# Designing a minibinder against sunflower Ist1

The target is vacuolar protein sorting-associated protein Ist1 from sunflower (*Helianthus annuus*), or possibly one domain of it. Its binding site is a helical surface where hydrophobic side chains lie among lysines and arginines.

Target sequence: MKFFANMFEAWFKRKFDTKCKLNINLTLMRIEIIKRRRNAMQKFLRGDIAELLRLGHDSEAYRRVGRLYLDQNRTLCYDFVGKYCTLISDQLTVMNEQSECPDECKEAVSSLIYAAARFGDLPELRKLRTLFSKRYENSFKYFVNKEEMKVQLMQEIAQEHGVEWDPESLDNRLHKSYSSHRFPLDI

The binder has 68 residues, forming two helices joined by a loop.

Starting sequence: SERSRRIFFKVEDAFIDVYERAVASVFEAFDDDDDDDDLDVATEVIRKLNQAFVKFLDFFYDKFFRRR

Each trial mutates the working design, the best binder so far. All structures and binding changes described here are predictions, not measurements.

## Trial 1: p.Leu39Ile

Binder Leu39, in helix 2, rests against target Thr18. What is the expected affinity change for p.Leu39Ile?

None to speak of. Isoleucine keeps the Thr18 contact, suggesting that either hydrophobic shape fits. The working design keeps leucine.

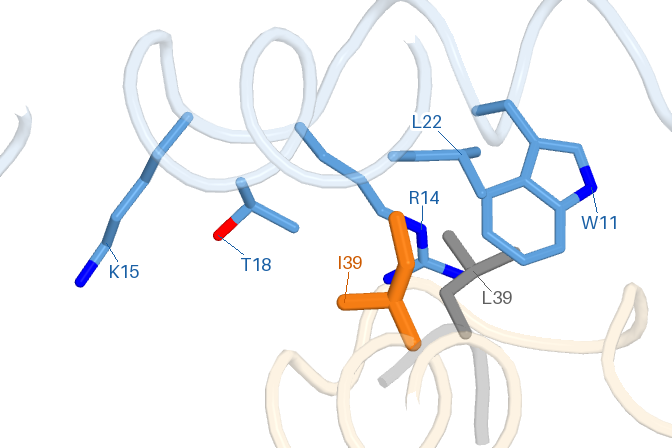
Binder p.Leu39Ile, with the old side chain gray, the new one orange, and target residues including Lys15, Thr18 and Leu22 blue. These views use one predicted model apiece and draw its polar contacts as dashes; the text counts only contacts that most of the models share.

## Trial 2: p.Tyr19Ile

Binder Tyr19, in helix 1, lies against target Met29 and Ile33. With p.Tyr19Ile, is predicted binding tightened or loosened?

Loosened greatly, so tyrosine stays. The variant cannot be placed reliably on the target, leaving its contacts unknown. Short, branched isoleucine may lack the reach this position needs.

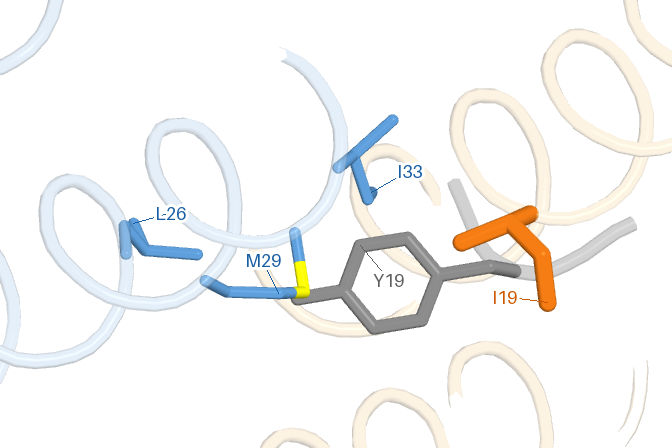
Binder p.Tyr19Ile with target Leu26, Met29 and Ile33.

## Trial 3: p.Glu12Arg + p.Leu39Gln

Binder Glu12, in helix 1, leans on target Arg37 and forms a salt bridge with it, while binder Leu39 meets target Thr18. Would the binder be expected to bind better or worse after p.Glu12Arg + p.Leu39Gln?

Far worse, and neither mutation is kept. No dependable complex emerges. The new arginine may repel target Arg37, and glutamine may weaken a hydrophobic contact, but their effects cannot be separated here.

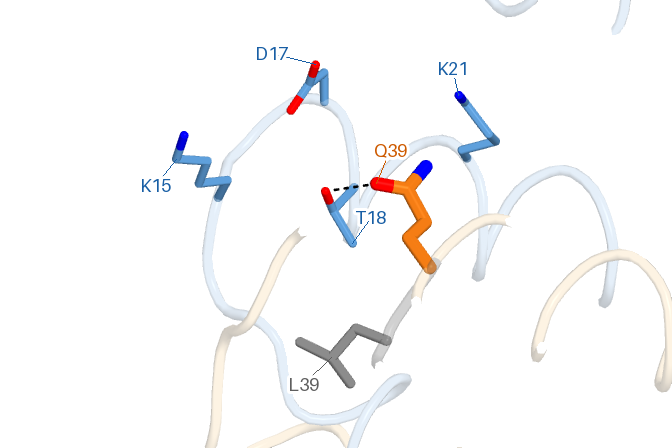
Binder p.Leu39Gln with target Lys15, Asp17, Thr18 and Lys21.

## Trial 4: p.Ile46Asp

Binder Ile46, in helix 2, touches target Leu22. How is affinity expected to change with p.Ile46Asp?

It falls steeply, so isoleucine stays. The bound arrangement is too uncertain to read, but burying a charge against leucine probably costs favorable interactions with water and returns little.

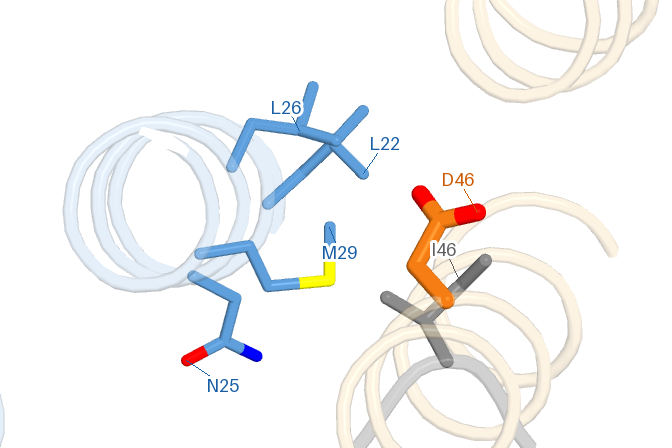
Binder p.Ile46Asp with target Leu22, Asn25, Leu26 and Met29.

## Trial 5: p.Thr43Leu

Binder Thr43, in helix 2, sits against target Lys21. Does p.Thr43Leu tighten or loosen modelled binding?

It tightens it, and Leu43 joins the working design. Leucine touches target Asn25 as well as Lys21, although binder Asp40 loses its hydrogen bond to target Thr18. The larger nonpolar side chain probably covers this stretch of helix better.

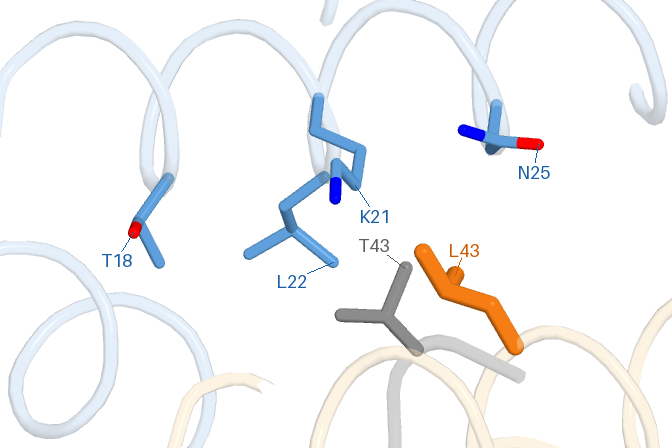
Binder p.Thr43Leu with target Thr18, Lys21, Leu22 and Asn25.

## Trial 6: p.Glu12Lys

Binder Glu12 lies along target Arg37, pairing with its charge. Would predicted binding be better or worse after p.Glu12Lys?

Much worse, and the mutation is dropped. There is no trustworthy structure to inspect. As in trial 3, a positive charge at this position probably repels Arg37.

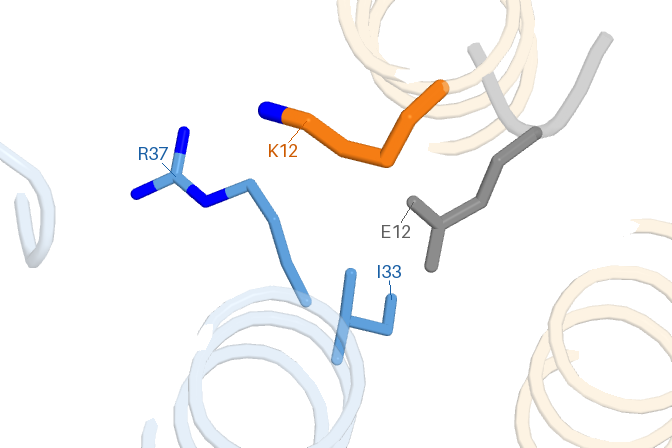
Binder p.Glu12Lys with target Ile33 and Arg37.

## Trial 7: p.Glu20Tyr + p.Asp58Trp

Binder Glu20 (helix 1) and Asp58 (helix 2) form salt bridges with target Arg30 and Arg36, respectively. What affinity change is expected for p.Glu20Tyr + p.Asp58Trp?

A large decrease, so both acids remain. The binder's placement becomes uncertain. Lost charge pairing or added aromatic bulk could be responsible, at either position or both.

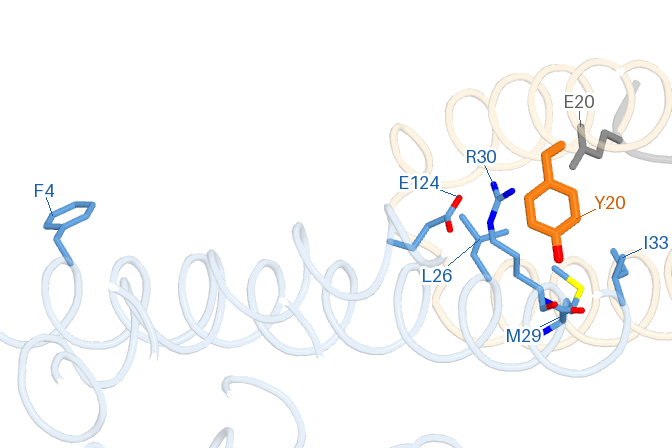
Binder p.Glu20Tyr with target residues including Leu26, Met29, Arg30 and Ile33.

## Trial 8: p.Glu44Ala

Binder Glu44, in helix 2, makes no lasting contact with the target. With p.Glu44Ala, is computed binding tightened or loosened?

Tightened, and Ala44 is carried forward. Alanine also stays off the target, but binder Asp35 gains a backbone hydrogen bond to target Arg14. Alanine favors helices, so the benefit may come indirectly, through the binder's shape.

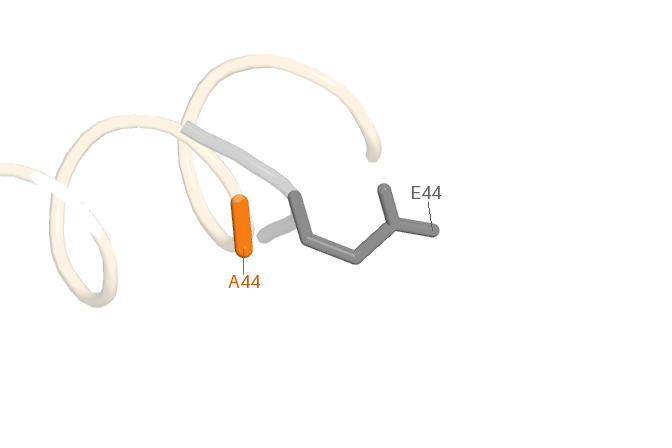
Binder p.Glu44Ala, with no target residue near enough to draw.

## Trial 9: p.Asp31Val + p.Phe60Tyr

Neither binder Asp31, in the loop, nor Phe60, in helix 2, consistently touches the target. Should we expect better or worse binding after p.Asp31Val + p.Phe60Tyr?

Better, and both enter the working design. Neither new residue engages the target, and the hydrogen bond from binder Asp35 to target Arg14 disappears. The contacts do not explain the gain, and neither mutation can be credited alone.

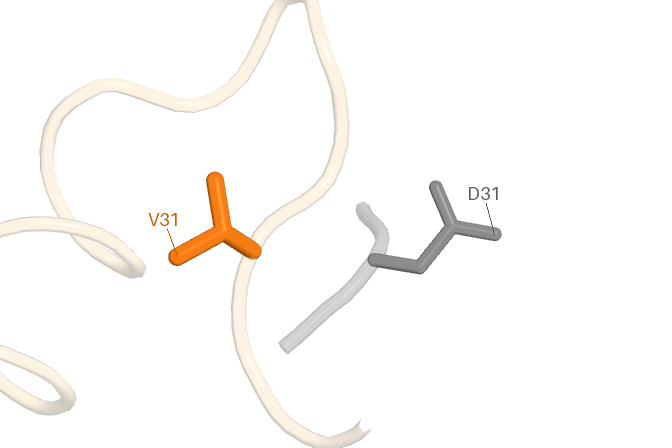
Binder p.Asp31Val, with the old binder overlaid on the new pose and no target residue near enough to draw.

## Trial 10: p.Asp13Tyr

Binder Asp13, in helix 1, forms a salt bridge with target Arg37. What is the expected affinity change for p.Asp13Tyr?

A decrease, so aspartate stays. Tyrosine finds no stable partner on the target, apparently giving up the charge pair for nothing.

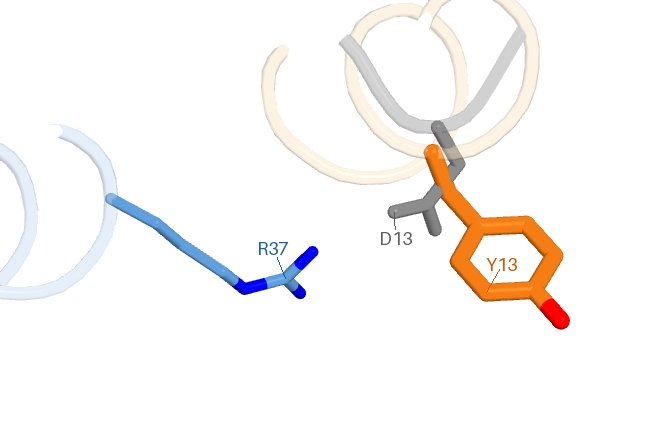
Binder p.Asp13Tyr with target Arg37.

## Trial 11: p.Phe8Asp

Binder Phe8, in helix 1, rests on target Phe44. Does p.Phe8Asp tighten or loosen predicted binding?

It loosens it, and phenylalanine is retained. Aspartate has no persistent target contact, and binder Phe9 also loses touch with Phe44. Binder Ile7, Ala24 and Phe27 newly meet target Ala40, Phe3 and Trp11, respectively. This suggests a shifted fit that fails to make up for the broken aromatic cluster.

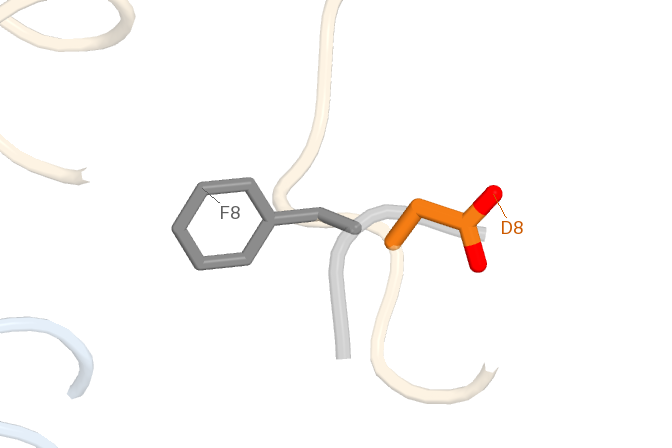
Binder p.Phe8Asp, with the old binder overlaid on the new pose and no target residue within drawing range.

## Trial 12: p.Asn50His

Binder Asn50, in helix 2, touches target Met29 and hydrogen-bonds to its backbone. Would modelled binding be better or worse after p.Asn50His?

Neither, it should be similar, and the working design is unchanged. Histidine preserves both interactions and also reaches target Glu32 and Ile33. Extra contacts evidently do not guarantee a gain.

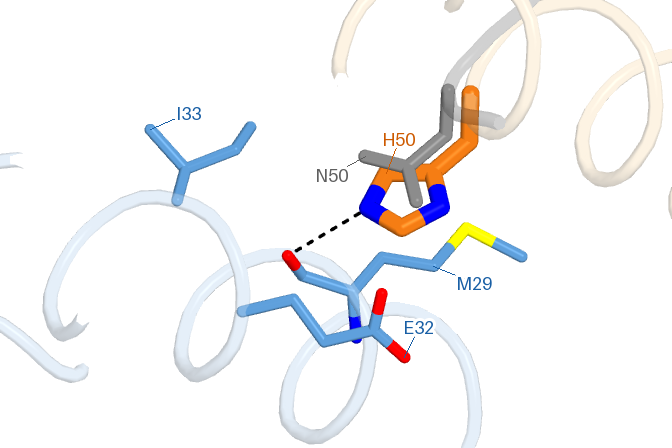
Binder p.Asn50His with target Met29, Glu32 and Ile33.

## Trial 13: p.Glu12Tyr + p.Asn50His

Binder Glu12 pairs with target Arg37, and binder Asn50 engages target Met29. What affinity change is expected for p.Glu12Tyr + p.Asn50His?

An increase, and both are kept. Tyr12 lies against Arg37 without a salt bridge, while His50 repeats its contacts from trial 12. Binder Arg5 gains a contact with target Met41, but binder Tyr61 and Phe65 lose theirs with target Arg36 and Ala40, respectively.

Since histidine alone changes little, tyrosine appears to make the difference, by itself or in cooperation with His50. An aromatic ring can interact favorably with arginine, which may more than replace the salt bridge.

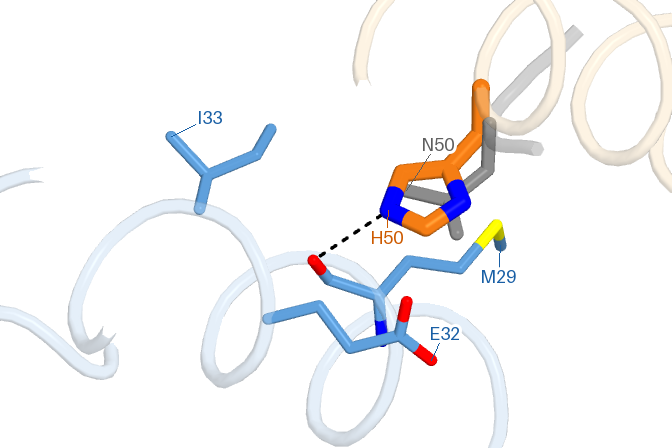
Binder p.Asn50His in the double mutant, with target Met29, Glu32 and Ile33.

## Trial 14: p.Arg5Ile

Binder Arg5, in helix 1, touches target Met41 and Phe44 and forms a salt bridge with target Asp48. With p.Arg5Ile, is predicted binding tightened or loosened?

Seemingly neither, so arginine stays. Isoleucine retains only the Phe44 contact, and binder Phe8 parts from target Ala40. The lost interactions may contribute little at this end of the interface.

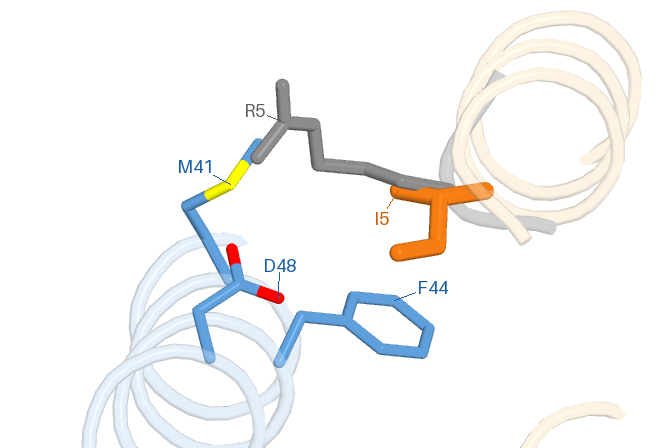
Binder p.Arg5Ile with target Met41, Phe44 and Asp48.

## Trial 15: p.Tyr19Lys + p.Leu57Arg

Binder Tyr19 now rests on target Ile33, while binder Leu57, in helix 2, only grazes target Ile33 and Arg36. Would computed binding be better or worse after p.Tyr19Lys + p.Leu57Arg?

Worse, and both are discarded. Lys19 still reaches Ile33. Arg57 forms a salt bridge with target Glu32 but presses against the positively charged Arg36. Contacts are gained and lost elsewhere, the losses including binder His50's hydrogen bond to target Met29. Charge repulsion, removal of the tyrosine ring, or both may be responsible.

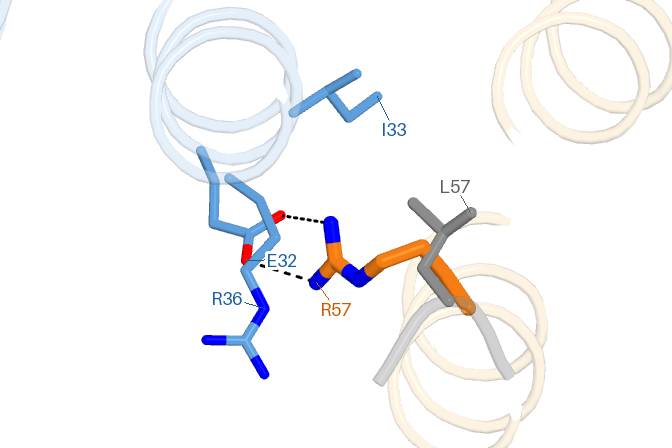
Binder p.Leu57Arg with target Glu32, Ile33 and Arg36.

## The final design

The best design comes from trial 13 and is predicted to bind far better than the starting one. It carries p.Glu12Tyr + p.Asp31Val + p.Thr43Leu + p.Glu44Ala + p.Asn50His + p.Phe60Tyr.

Final sequence: SERSRRIFFKVYDAFIDVYERAVASVFEAFVDDDDDDDLDVALAVIRKLHQAFVKFLDFYYDKFFRRR

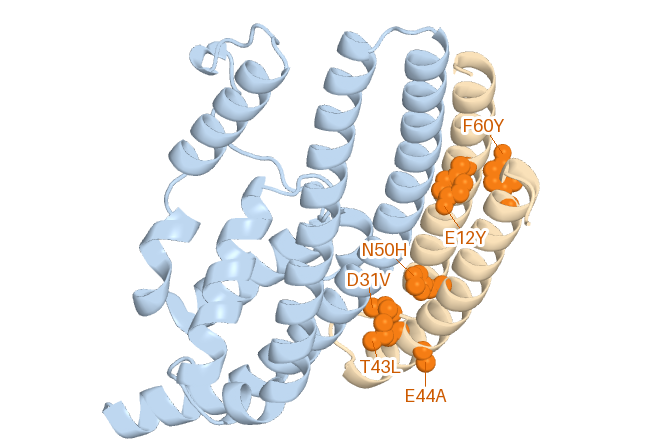
The final complex, with the target pale blue, the binder pale orange, and side chains that differ from the start as orange spheres.

## What Ist1 wants from a binder

The predictions favor substantial hydrophobic side chains along the site: binder Phe8 and Phe9 around target Phe44, binder Tyr19 on target Ile33, and binder Leu43 and Ile46 along the target stretch from Lys21 to Met29.

Facing the target's arginines, they favor acids or a well-placed ring. Target Arg37 is best served by binder Asp13 and Tyr12, the latter tested only alongside His50. Binder Glu20 and Asp58 pair with target Arg30 and Arg36, though their importance is tested only jointly. Away from the interface, Ala44 and the combination of Val31 and Tyr60 are also favored.

The predictions argue against positive charge at binder position 12, aspartate at 8 or 46, isoleucine at 19, tyrosine at 13, and the combination of Lys19 and Arg57.